Biochemist: How does a binder cover a surface where greasy leucine and phenylalanine side chains lie among positively charged arginines and lysines? That is the problem at this site on a gelsolin-like domain-containing protein from the Asgard group.

The target sequence is: MVEAFEIDSDAKLTETKARASTIDTEKVLVFIDHDEKTIYLWRGAKAELFKKLMGTRVAAKLSHNYPKYRIRPITEGSEPAAFLDLLGIKRT

The starting minibinder, 88 residues long, is: NKKAKKALEKFLDELEEIVDEEDDYDKLLEKAKKLAEKAIKENKGLKSKSFAGIILNFIGLLYDFNGVTEEFKEIIEYVINRVREDLQ

Predicted structure:
Amino acid sequence: MVEAFEIDSDAKLTETKARASTIDTEKVLVFIDHDEKTIYLWRGAKAELFKKLMGTRVAAKLSHNYPKYRIRPITEGSEPAAFLDLLGIKRT
Amino acid sequence: NKKAKKALEKFLDELEEIVDEEDDYDKLLEKAKKLAEKAIKENKGLKSKSFAGIILNFIGLLYDFNGVTEEFKEIIEYVINRVREDLQ
């Protein structure tokens, strides 16, 4: 089970969907993968610096509510296979 | 703003040293706060509101953790390096 959120510059979370179409180079997204106990922090390459910082802070705060989950930051273009699988992105 | 970029790079370099050297969370936070105060005070003339906001949010990020763990060091170093790239 995966929860997905978009983060704005005010650290406001907006629930969204854990799928490929949610990815946007200007966004910062947090995905909580409850099966892998991982908080993915996806940071779009064109996202504003301040938004990227707020996303990291949100991920750190979220980890307090999810003991034994790890935070895994992801830079756009360097997504691990597990993250791509989470979003249903086909690998060739 | 070139002056803000240079000042932020200096802050990041010094913060990285603090994070590398300090294993005591309270001491790390104290040093980082003093560094942030110094950086903001020395650069008030930049007229860049985002400069102070970025620095203060770095300090807040340090406080969002619960101690100097391996994850703490990895995430802080990751963020420092990503900001360095963004300043390029």

Structural biologist: The binder meets it mainly through helices 3 and 4. All structures and outcomes here are computed predictions, not measurements, and real binding may differ.

Biochemist: Each round compares a swap with the baseline, the best design so far. Does V79E hurt or help binding?

Structural biologist: It is predicted to hurt. V79, on binder helix 4, rests against target T56. With glutamate there, the binder cannot be placed reliably, so any cost of burying a charge is only an inference. Valine stays.

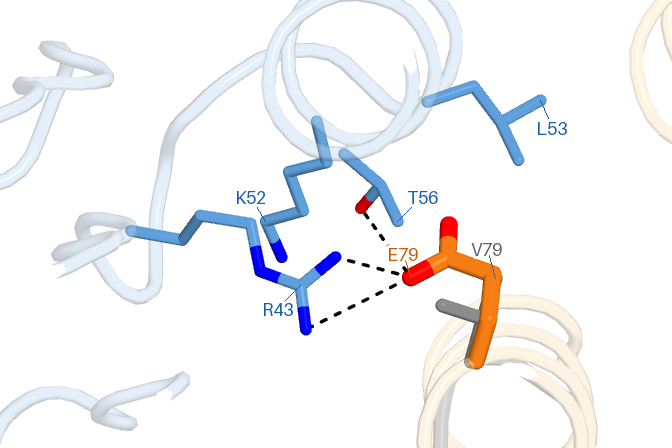
Binder swap V79E, with the old side chain gray, the new one orange, and target R43, K52, L53 and T56 blue. Only one of the repeated predictions is pictured each time, with dashes for its possible hydrogen bonds; the text goes by what most predictions agree on, which may be fewer bonds.

Biochemist: Is binding better after Y78D, or not?

Structural biologist: Far better, in the prediction. On helix 4, tyrosine lies against target R43 and P73 and hydrogen-bonds to T75. Aspartate keeps the P73 contact and forms a salt bridge with R43, a charge pairing that probably helps. Elsewhere, binder G60 gains a backbone hydrogen bond to target R57, and binder V79 reaches target L53. This becomes the baseline.

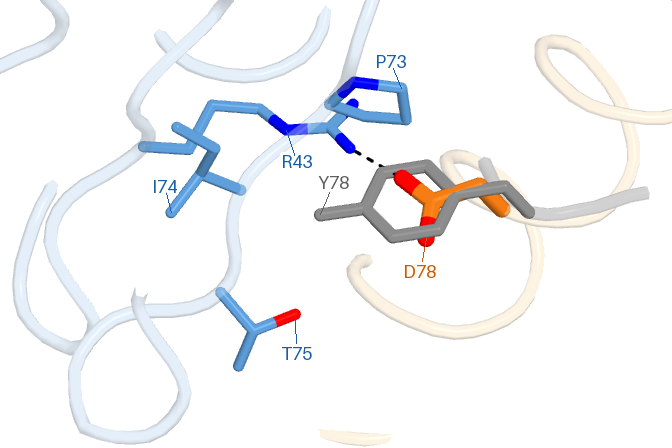
Y78D beside target R43, P73, I74 and T75.

Biochemist: Any binding benefit from D86S?

Structural biologist: None. It's a large predicted liability. D86, near the end of helix 4, touches target K52 and forms a salt bridge with it. Serine has no charge to offer, which may be why no dependable model of the complex emerges.

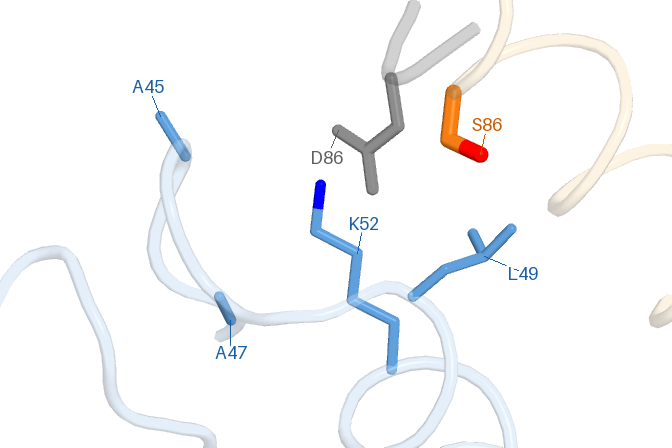
D86S near target A45, A47, L49 and K52.

Biochemist: Say whether V79E hurts or helps with D78 in the binder.

Structural biologist: It is expected to hurt badly. Valine now contacts both L53 and T56 of the target. Glutamate again leaves the binder's placement uncertain, so there are no new contacts to interpret.

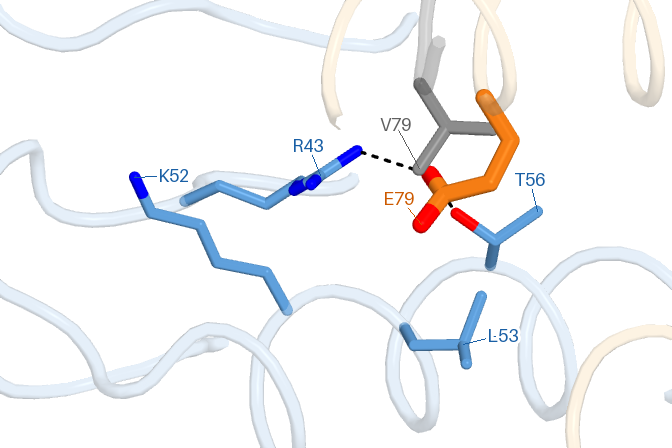
V79E with target R43, K52, L53 and T56.

Biochemist: Is binding better after D86V?

Structural biologist: No, it's predicted to be far worse, with no trustworthy bound arrangement. Polar serine and nonpolar valine both fail to replace the aspartate, suggesting that this baseline relies on its charge pairing with target K52.

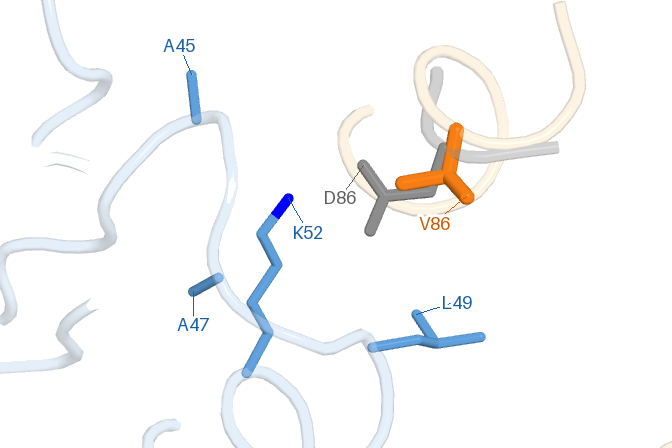
D86V near target A45, A47, L49 and K52.

Biochemist: Any benefit from R82V?

Structural biologist: Yes, a large predicted benefit. The helix 4 arginine only grazes target R43 and T75, whereas valine settles against R43 and K52. It plausibly removes repulsion between positive charges while covering the hydrocarbon stems of those side chains. Binder S50 and I54 also gain contact with target F50, and binder D86 with target L49, although binder N57 and F58 lose contacts. V82 joins D78 in the baseline.

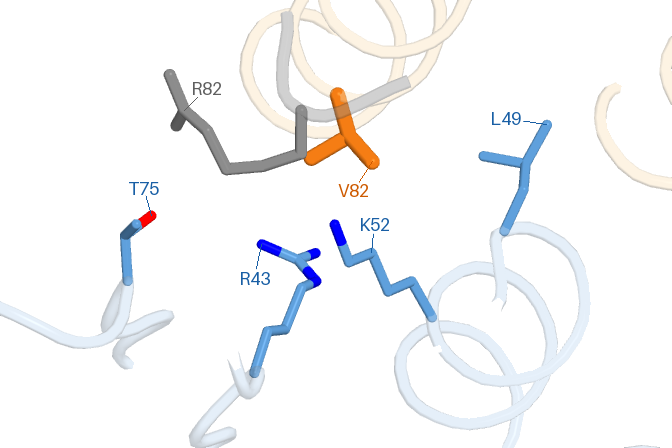
R82V among target R43, L49, K52 and T75.

Biochemist: Does E71I hurt or help?

Structural biologist: It hurts predicted binding. Binder E71, on helix 4, touches target I71 and hydrogen-bonds to its backbone. Isoleucine keeps the touch but cannot make that bond, a likely reason for the decline, though backbone hydrogen bonds also shift elsewhere. Glutamate stays.

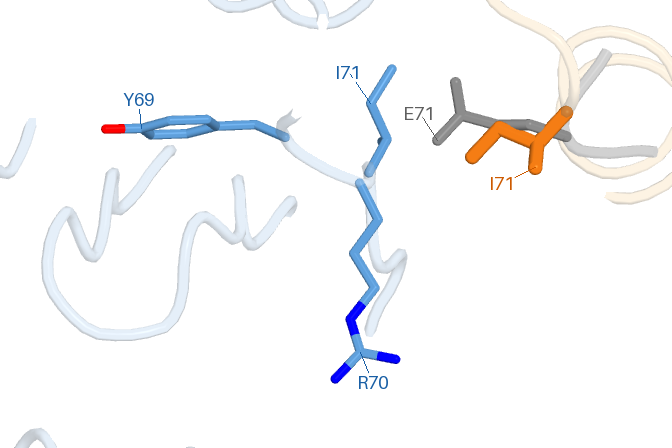
Binder E71I beside target Y69, R70 and I71.

Biochemist: With binder D78 and V82 both present, is binding better after V79E, or not?

Structural biologist: Better, yes, as modelled. Valine here touches just target T56. Glutamate lies along L53 and T56, hydrogen-bonds to T56 and forms a salt bridge with R43. Binder N57 also regains a hydrogen bond to target R57 as binder G60 loses one. Only R82V separates this from the previous V79E attempt, so removing the neighboring arginine may let glutamate fit. E79 enters the baseline.

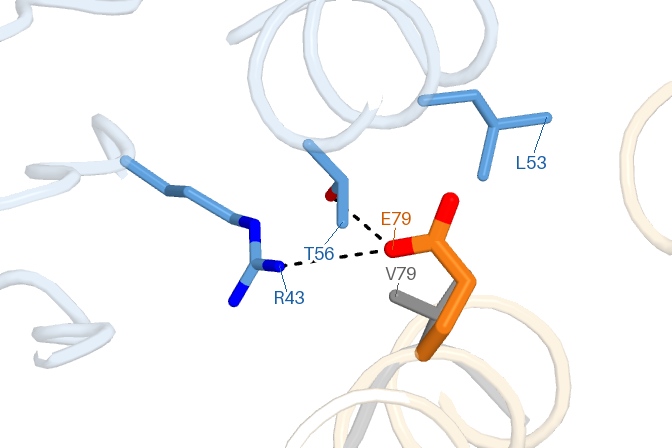
V79E with target R43, L53 and T56.

Biochemist: Does I75T bring any benefit?

Structural biologist: None. It's a computed liability. Isoleucine on helix 4 nestles against target I71 and P73, while the smaller, more polar threonine only brushes T56 and I71. Lost hydrophobic packing is the likely cost.

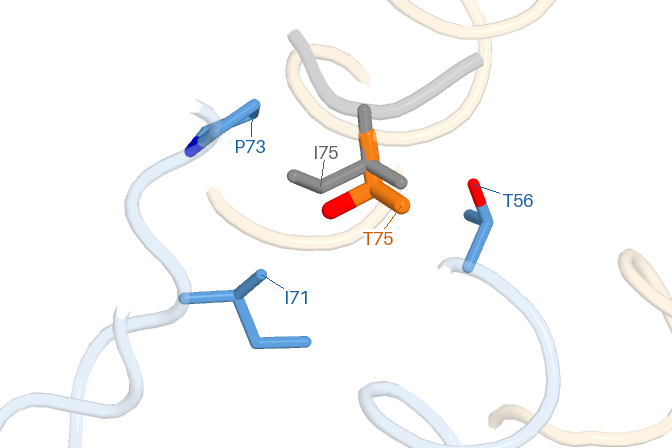
I75T near target T56, I71 and P73.

Biochemist: Tell me whether G60E hurts or helps.

Structural biologist: Neither, by the prediction. Glycine on helix 3 hardly reaches target R57. Glutamate rests against it and adds a salt bridge, but binder N57 loses its hydrogen bond to that same arginine. The changes may cancel, and the baseline keeps glycine.

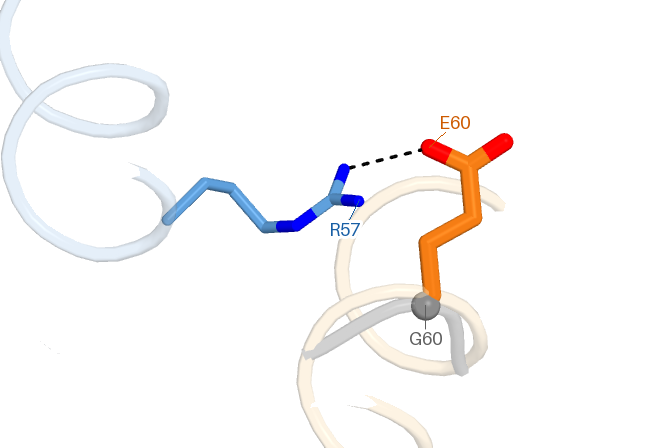
G60E beside target R57.

Biochemist: Is binding better after V83G?

Structural biologist: No, it's modelled as far worse. This helix 4 valine only skims target L49 and L53, and glycine skims L49, so direct contacts explain little. Glycine may destabilize the helix or shift how it sits. Binder S50 and I54 do lose target F50, and binder V82 loses target R43, though other contacts form.

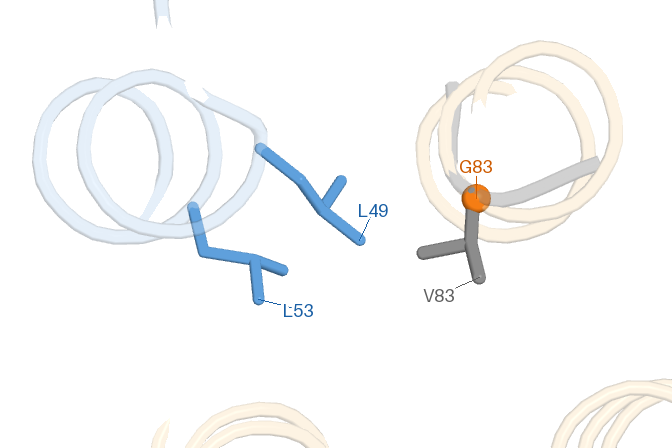
V83G near target L49 and L53.

Biochemist: Any binding benefit from G53E?

Structural biologist: No benefit and no harm is predicted. Glycine on helix 3 scarcely meets target F50, and glutamate lies against it. A charged side chain may gain little from that nonpolar neighbor. Glycine remains.

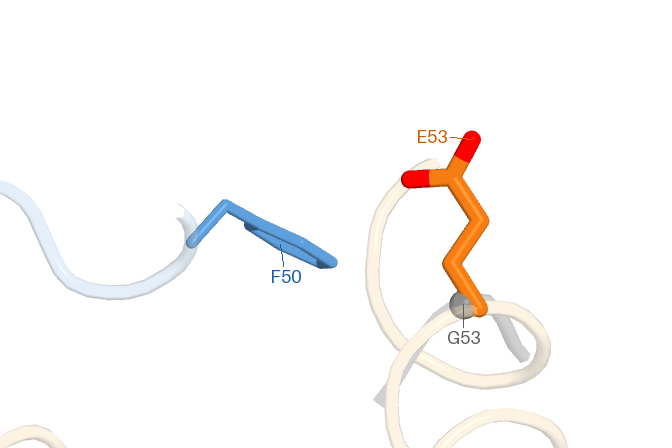
G53E beside target F50.

Biochemist: Does L61Y hurt or help?

Structural biologist: It hurts greatly, according to the model. Leucine on helix 3 fits against target T56 and R57. Tyrosine may be too bulky for that space, but the resulting complex is too uncertain to show it.

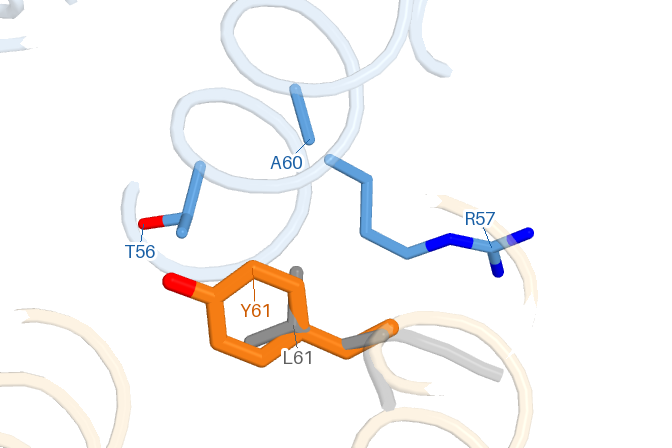
L61Y with target T56, R57 and A60.

Biochemist: And is binding better after L61D, or not?

Structural biologist: It's far worse in the prediction. Aspartate still touches target T56 and forms a salt bridge with R57, but binder E79 loses its bridge to target R43, and binder D64 loses contact with target K61. Together, the two swaps suggest this position needs leucine's size and nonpolar character.

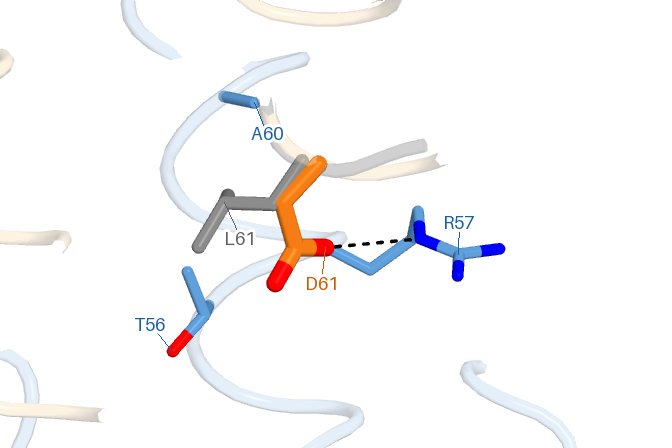
L61D with target T56, R57 and A60.

Biochemist: Any benefit from I54R?

Structural biologist: None. It's an expected liability. Both side chains reach from helix 3 to target L49 and F50, so the contacts alone don't explain it. That hydrophobic patch presumably suits isoleucine better than a flexible, charged arginine.

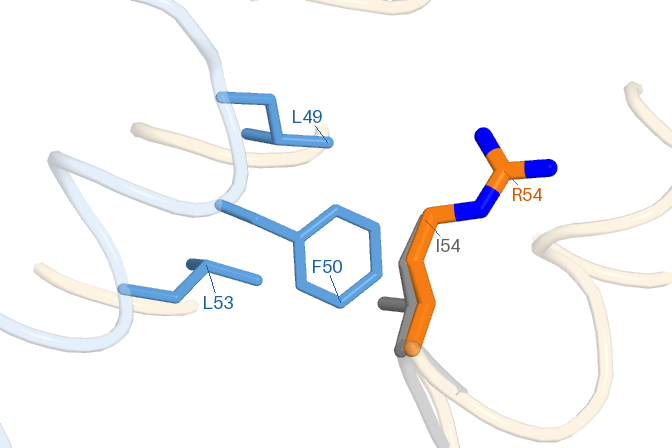
I54R near target L49, F50 and L53.

Biochemist: Say whether D86S hurts or helps on the present baseline.

Structural biologist: Neither, as computed. Aspartate and serine both touch target L49. Binder D86 no longer forms a salt bridge with target K52 here, which may explain why a once costly swap is tolerated. The baseline retains aspartate.

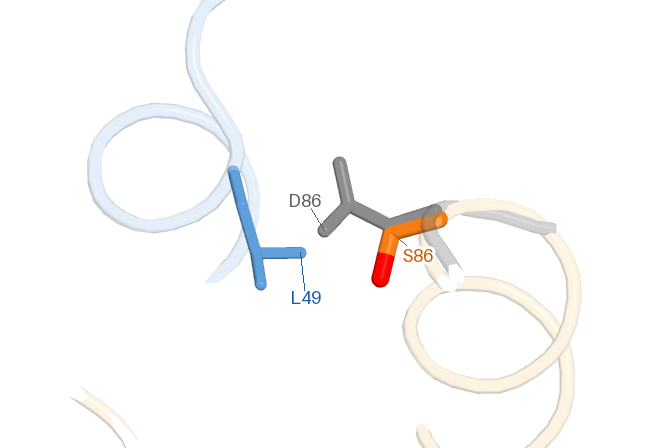
D86S beside target L49.

Biochemist: Is binding better after S50D?

Structural biologist: Not better; predicted binding is about unchanged. Serine and aspartate on helix 3 each contact target F50, and the added charge finds no partner on the target. Serine stays.

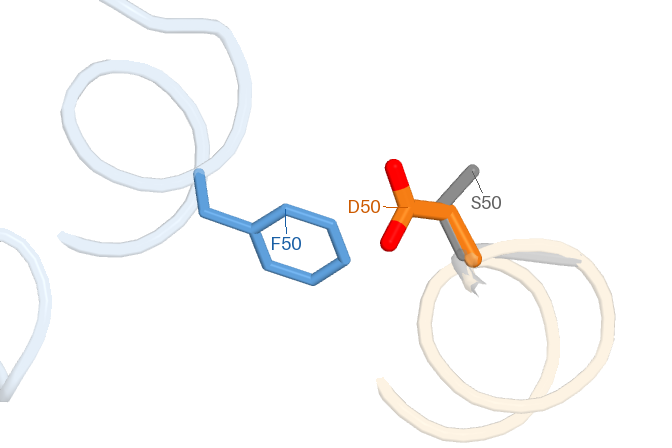
Binder S50D beside target F50.

Biochemist: Any binding benefit from V82D?

Structural biologist: None. It's a severe predicted liability. Valine covers target R43 and K52. Aspartate keeps K52 and forms a salt bridge with it, but gives up R43, and added contacts from binder N57, D64 and N66 don't compensate. With both arginine and aspartate ranking well below valine, this position appears to favor nonpolar packing. Another acid may also be repelled by binder D78, E79 and D86.

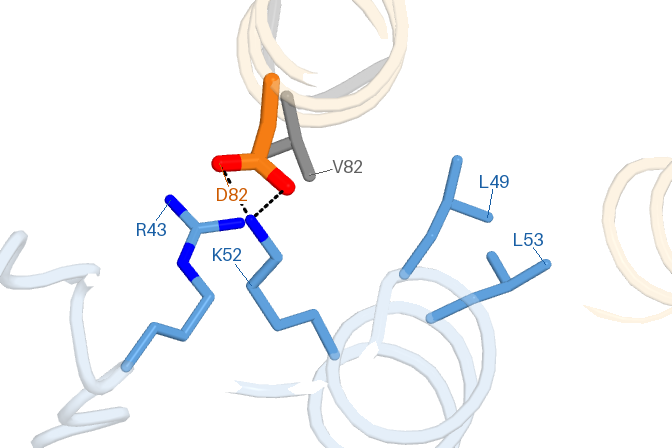
V82D among target R43, L49, K52 and L53.

Biochemist: Which design ranks best overall?

Structural biologist: The one carrying Y78D, V79E and R82V. Its predicted binding is far better than that of the start, and its interface is modelled with confidence.

Its sequence is: NKKAKKALEKFLDELEEIVDEEDDYDKLLEKAKKLAEKAIKENKGLKSKSFAGIILNFIGLLYDFNGVTEEFKEIIEDEINVVREDLQ

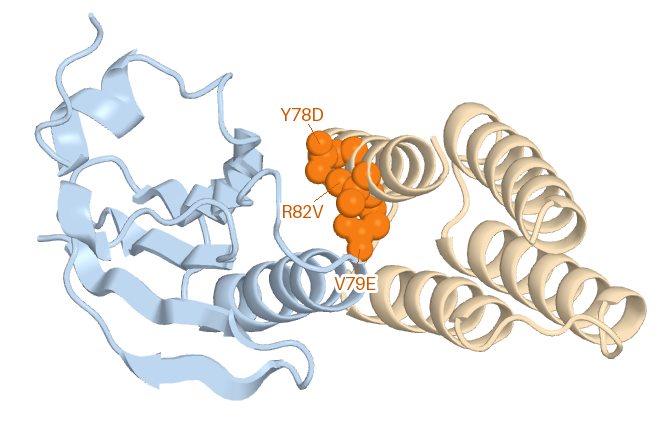
The whole final complex, with the target pale blue, the binder pale orange, and side chains that differ from the start as orange spheres.

Biochemist: So what does this target want from a binder?

Structural biologist: The predictions favor precisely placed acids among nonpolar side chains. On binder helix 4, D78 and E79 pair with target R43, while a compact, nonpolar V82 covers target R43 and K52. E79 is favored only once V82 is present. Binder I75 supplies hydrophobic bulk against target I71 and P73, and binder E71 hydrogen-bonds to the target backbone.

On binder helix 3, they favor aliphatic side chains: I54 against target L49 and F50, and L61 against target T56 and R57. Binder D64 and E74 also form modelled salt bridges with target R57 and R70, respectively, though no swap tests them.

In the binder, the predictions argue against the charges tried at 54, 61 and 82, tyrosine at 61, isoleucine at 71, threonine at 75 and glycine at 83. Acids at 50, 53 and 60 bring no clear gain, and the acid at 86 seems to matter while it pairs with target K52. Even on this positively charged surface, a new salt bridge is not expected to pay if it costs good nonpolar packing.